Editing a nanobody against an acyl dehydratase

The target is an acyl dehydratase from Acetobacteraceae: MMRDDALPEVSLLVDRAAILAYAAITDDFNPLHVDEAFAAGTPYGRPIAHGMLSLNLVWQSLRRAFGDAVPIALEVRFVRPVLQDTRVTAGGRRRAGDDGYEVWVRDAEGQDVIRGLAWPGVGGGRDA

The starting nanobody, numbered sequentially along its chain as the target is: EVQLVESGGGLVRAGGSLRLSCAASLRPSDDIIVYYGWFRQDPGKEREFVAAIEWSDGSTSYPDSVKGRFTISKDNARNAVYLQMNNLKPEDTAVYYCAVVVIDRDTGDTFDYWGQGTQVTVSS

Co-folded model of the target and the binder:
């Protein structure tokens, strides 16, 4: 069990290959994620990543800290999209006043993409 | 929930014109962005973007391959979009699909809906 106040950071350059690999895994080929010409006509100007791509980084950070066997309850809010060819970093910090962790995914400018809370040792996040 | 029905496909000679229609019942709200789009695909090839219109403000976009020849438009009263295809070339031969792409304005969460496709064949 991890006792550090900070969770291990997990970074990913969200390039086109990463987005296309995730599209294939999830069978989600929405043009906003995969079609550069379509995305160029949107306010984003480039494809955006699937939201779950960023969430997977939070899980990687938590699993590095606590291992695979520890149940973890996780609540998250997606707050900003991730444009193709940006780097995002998952991290977290132990909260004052309880056994939970603040968790996040942030872009290179430090803006939140995901905000959340995690409780290691609590089996509340089991969904089918 | 959202059904899309394309019509207007067929056989046309090179240099000719054709107009595709797509009817849908989706109404946008302030929390979402809605694009209607046309995409095309030949068997064994990747799907290609052809045209899009943002429903609320009417802005349009096209790839270079069709720019100046194809025009997307909308009819609010009929809840329909159209693709006017002029100066058609044999390489425009494909199945044309209407799509609706819905985007959450804040988070970028998305949904997409697709029609069954309509065949366009351009002969020499």

All structures and binding effects described here are computed predictions, and none has been measured.

The first mutant carries T110M, in the binder's CDR3, and is predicted to bind far worse than the starting design. T110 hydrogen bonds to the target's N30 and H33 while resting against L32. Methionine is longer and has no hydroxyl, and the mutant cannot be placed on the target with confidence. The likely cost is the loss of a compact side chain that serves both polar and nonpolar neighbours.

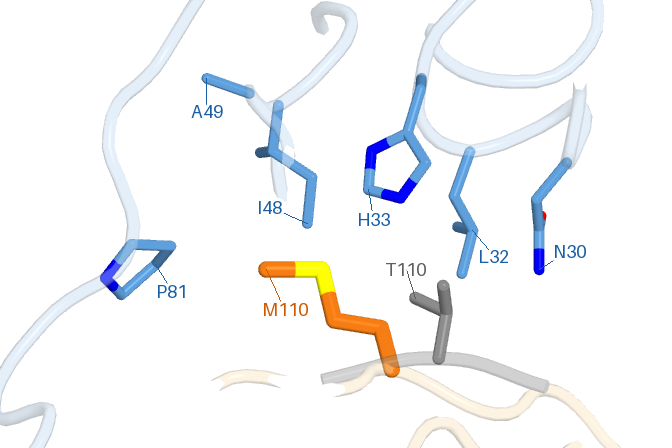
T110M beside target N30, L32 and H33, with the old side chain in gray, the new one in orange and target residues in blue. Dashes in these pictures mark polar contacts in a single prediction; some don't hold up in repeat predictions, and the text doesn't count them.

T110A, at the same position, also ranks far worse than the start. Alanine is unlikely to crowd anything, yet no reliable complex emerges, so excess bulk cannot be the whole explanation here. A lone methyl group offers no hydrogen bond to the target's N30 or H33 and less surface to L32.

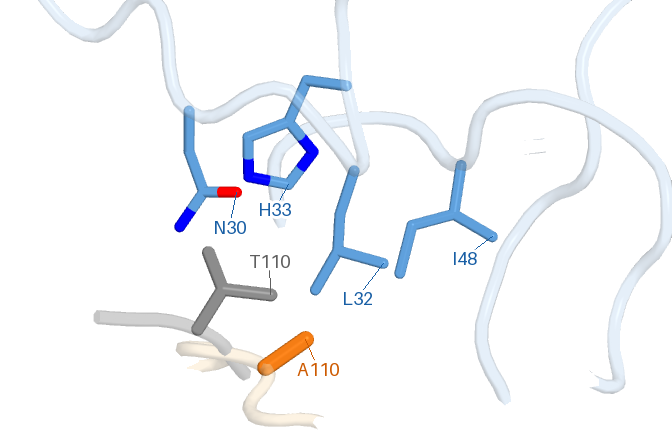
T110A with target N30, L32, H33 and I48.

With S61Q, in CDR2, the design is predicted to bind far worse than the start. The binder's S61 only grazes the target's G41, and with glutamine the binding mode becomes uncertain. The longer side chain may lack room, but so faint an original contact does not explain so large a loss.

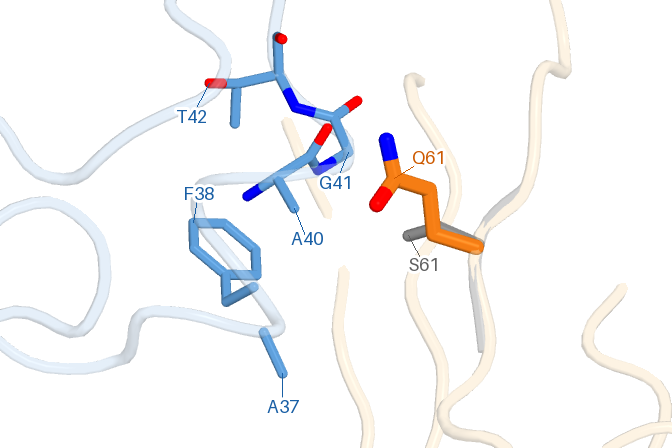
S61Q laid onto the earlier design's pose, near target F38, G41 and T42.

The next mutant pairs A52L in CDR2 with D112P in CDR3, and it ranks far worse than the start. The binder's A52 sits against the target's F38, where leucine would need more space. D112 lies against the target's N30, near the like-charged D28. Proline removes that possible repulsion, but it also restricts the backbone and takes away an amide hydrogen. The complex is no longer well defined, and either edit or both could be responsible.

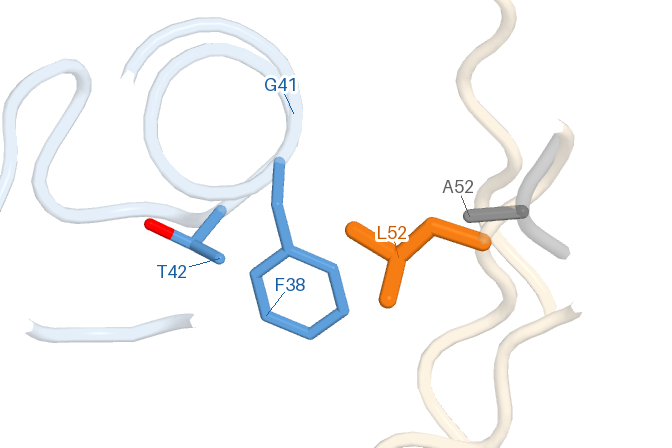
A52L with target F38, G41 and T42.

For T110F, the prediction is far worse binding than the start. A large aromatic ring replaces the threonine that bonds to the target's N30 and H33, and the mutant finds no dependable position. Phenylalanine could in principle cover L32, but hydrophobic surface appears to be a poor exchange for a small polar group that fits.

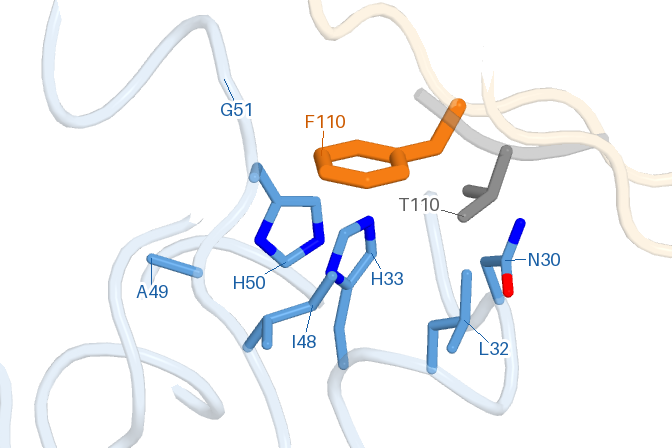
T110F among target N30, L32, H33 and I48.

Y35F, in CDR1, is predicted to bind better than the start and becomes the running best. The binder's ring lies against the target's F38 and T42 both before and after, so the edit keeps the aromatic contact and removes only the hydroxyl. A hydroxyl that is partly buried without a partner is costly to strip of water, which may be why phenylalanine suits this spot. The contacts alone do not account for the gain, and elsewhere the binder's T107 even loosens its hold on the target's F78.

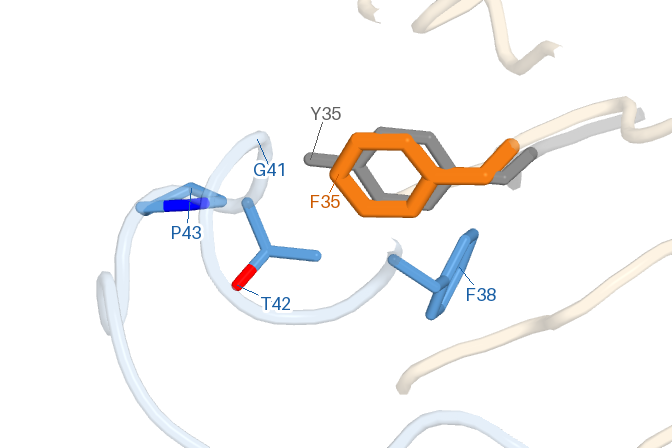
Y35F with target F38, G41, T42 and P43.

Made on the Y35F design, T110S ranks far worse. In this running best, T110 hydrogen bonds to the target's N30 and leans on L32. Serine retains the hydroxyl but lacks the methyl group, and its complex cannot be modelled with confidence. A hydroxyl alone seems insufficient, perhaps because threonine's branch both meets L32 and holds the hydroxyl in a useful orientation.

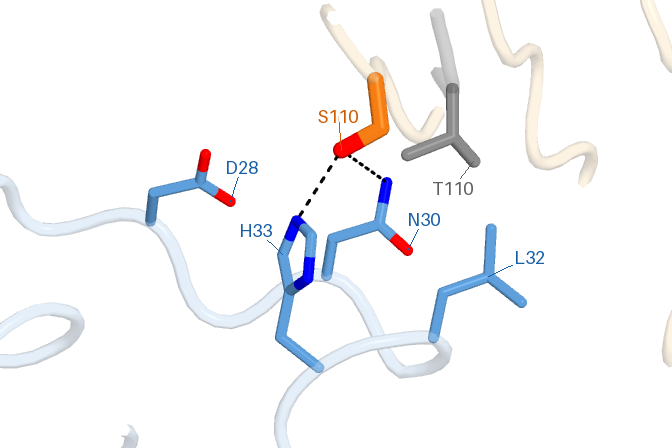
T110S near target D28, N30, L32 and H33.

Together, the CDR3 edits F111N and D112T are predicted to bind far worse than the running best. The binder's F111 has only marginal contact with the target's N30, while D112 lies against N30 and near D28. The pair trades an aromatic ring for a small amide and removes a negative charge, leaving no settled binding mode. The ring might support the loop's own shape, but the effects of the two edits cannot be separated.

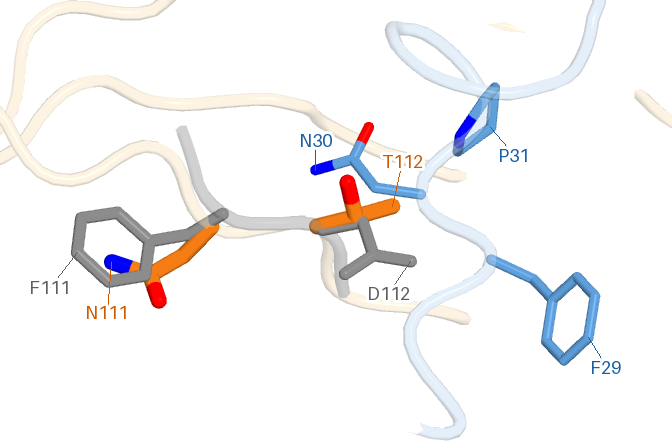
F111N and D112T laid onto the earlier design's pose, with target F29, N30 and P31.

I103L, also in CDR3, ranks far worse than the running best. The binder's I103 nestles against the target's L32 and Y44, and with leucine the placement of the nanobody becomes unreliable. The two side chains are alike in size and hydrophobicity, but isoleucine branches one carbon nearer the backbone. This suggests that shape matters here, either for fitting the target or for steadying the loop.

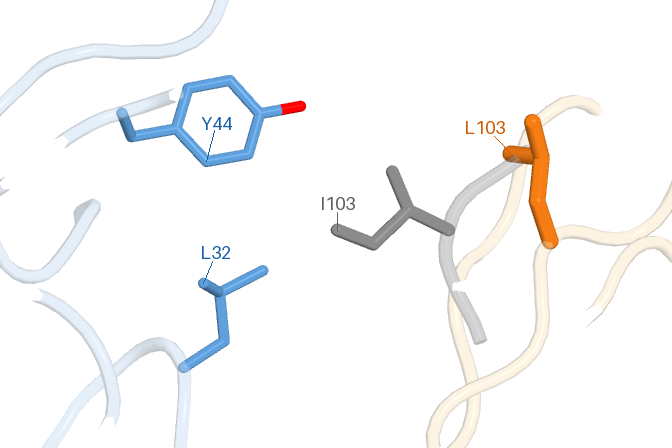
I103L laid onto the earlier design's pose, beside target L32 and Y44.

A mutant with T110Y is predicted to bind far worse than the running best, and it yields no trustworthy complex. Tyrosine has a hydroxyl, but carries it at the far end of a rigid ring. From there it probably cannot reproduce threonine's short-reaching bond to the target's N30, and the ring needs much more room beside L32.

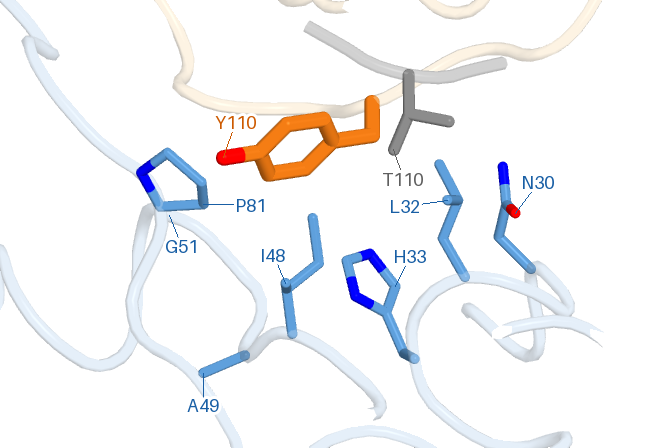
T110Y among target N30, L32, H33 and I48.

D112E ranks worse than the running best. Like aspartate, the binder's new glutamate lies against the target's N30, and it adds a hydrogen bond to that residue. Its negative charge, however, remains close to the target's D28. The new bond may not repay the cost of fixing a longer, more flexible side chain near a like charge. An added hydrogen bond does not by itself make a better design.

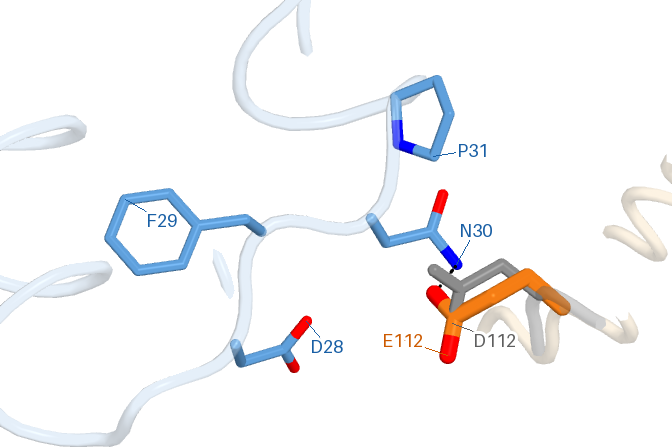
D112E with target D28, F29, N30 and P31.

Far worse binding than the running best is predicted for T110V. Valine nearly matches threonine in shape, with a methyl in place of the hydroxyl, so it could still meet the target's L32 but cannot hydrogen bond to N30. The mutant has no convincing position on the target. Taken with the serine result, this suggests that the site needs the hydroxyl and the branched shape together.

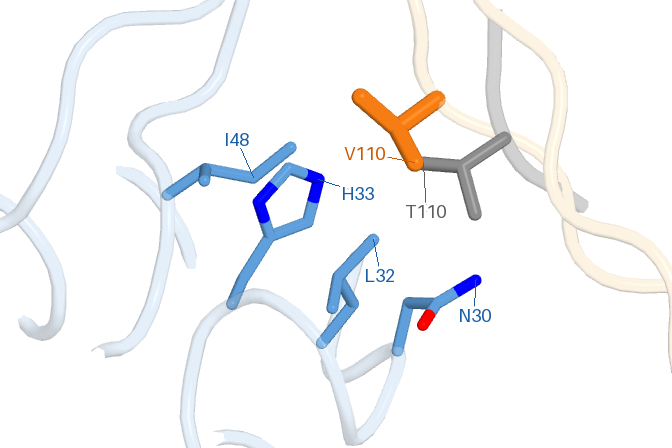
T110V with target N30, L32, H33 and I48.

V101I, in CDR3, ranks better than the Y35F design and is carried forward with Y35F as the new running best. The binder's V101 lies against the target's P31 and F38. Isoleucine keeps those contacts and reaches L32 as well. Its extra carbon plausibly fills spare room in this hydrophobic patch while preserving valine's branch next to the backbone.

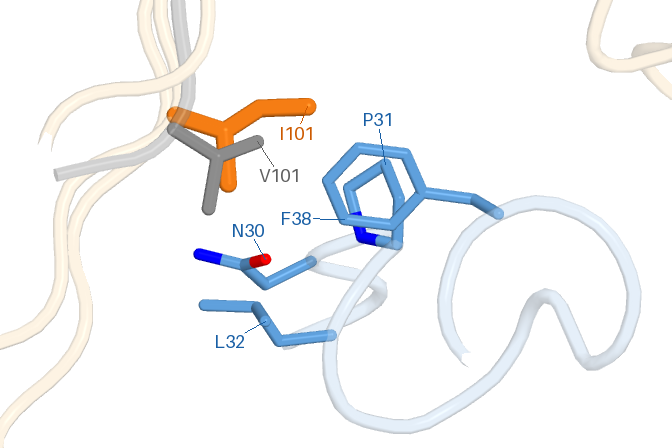
V101I with target N30, P31, L32 and F38.

Changing that same residue again, I101T is predicted to bind far worse than the new running best. Threonine keeps the branch, but it is shorter and presents a hydroxyl to the target's nonpolar P31, L32 and F38. The binding mode is left in doubt. Since valine is about the same size and supports a complex, polarity is the likelier problem. Threonine thus seems to suit position 110, where it has polar partners, and to be out of place at 101.

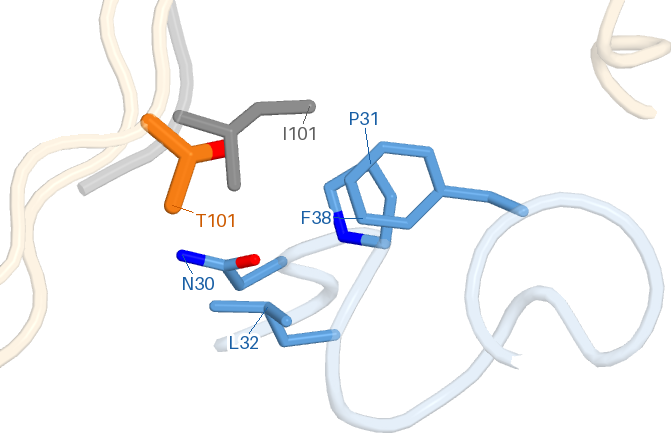
I101T laid onto the earlier design's pose, near target P31, L32 and F38.

The CDR3 pair T107Q and G108F is predicted to bind better than the running best, and both edits are kept. At binder position 107, glutamine merely brushes the target's F78, as threonine did. G108 had no lasting contact with the target, whereas F108 spreads across F78, V79, R80 and P81. Such a surface suits an aromatic ring, which can lie against another ring, a proline or the aliphatic stem of an arginine. This added contact is a plausible source of the gain, but neither edit is tried alone, so the credit belongs to the pair.

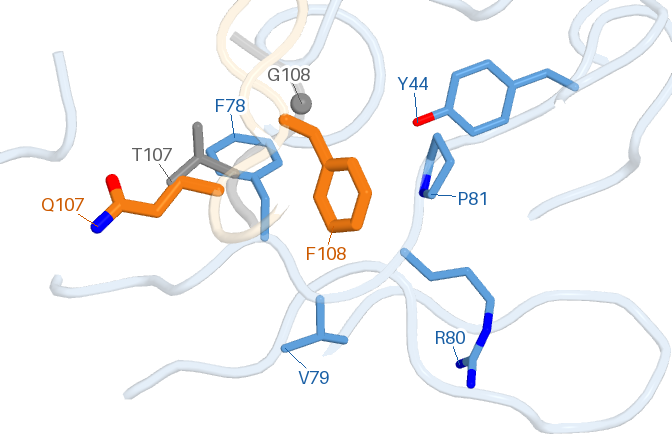
T107Q and G108F with target Y44, F78, V79, R80 and P81.

The best design overall carries Y35F, V101I, T107Q and G108F. It ranks far better than the start, and its interface is predicted with confidence.

Its sequence is: EVQLVESGGGLVRAGGSLRLSCAASLRPSDDIIVFYGWFRQDPGKEREFVAAIEWSDGSTSYPDSVKGRFTISKDNARNAVYLQMNNLKPEDTAVYYCAVIVIDRDQFDTFDYWGQGTQVTVSS

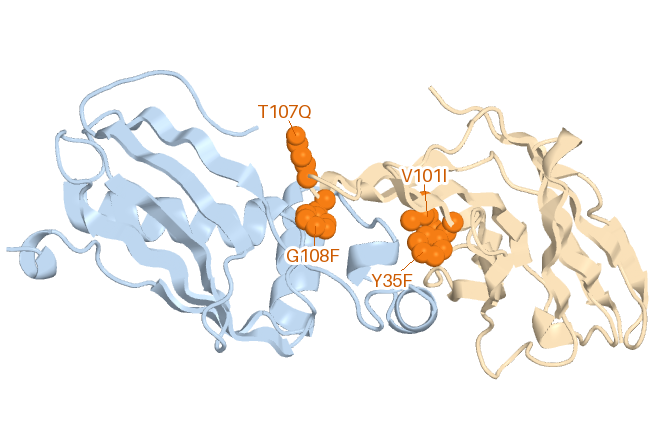
The whole final complex, with the target in pale blue, the binder in pale orange and the side chains that differ from the start as orange spheres.

For this target, the predictions favor close-fitting nonpolar side chains over its P31, L32 and F38. On the binder, that means phenylalanine rather than tyrosine at 35, against the target's F38 and T42, and isoleucine at both 101 and 103, the latter reaching the target's Y44. The binder's small A52 and its framework aromatics F39, F49 and W114 complete this cover, though none is tested by itself. The predictions also favor F108, accompanied by Q107, extending the interface over the target's F78 to P81.

Beside the target's N30 and H33, they favor threonine at binder position 110, which in the final design touches L32 and hydrogen bonds to H33. The backbone of the binder's F111 bonds to the target's N30, and the binder's R47 bonds to the backbone of the target's F29. The edits to avoid, on these predictions, are any of the tested replacements for T110, a polar residue at 101, leucine at 103, glutamine at 61, glutamate at 112, and the pairs A52L with D112P and F111N with D112T. What they reward is added nonpolar contact where there is room, with the small hydrogen-bonding threonine left in place.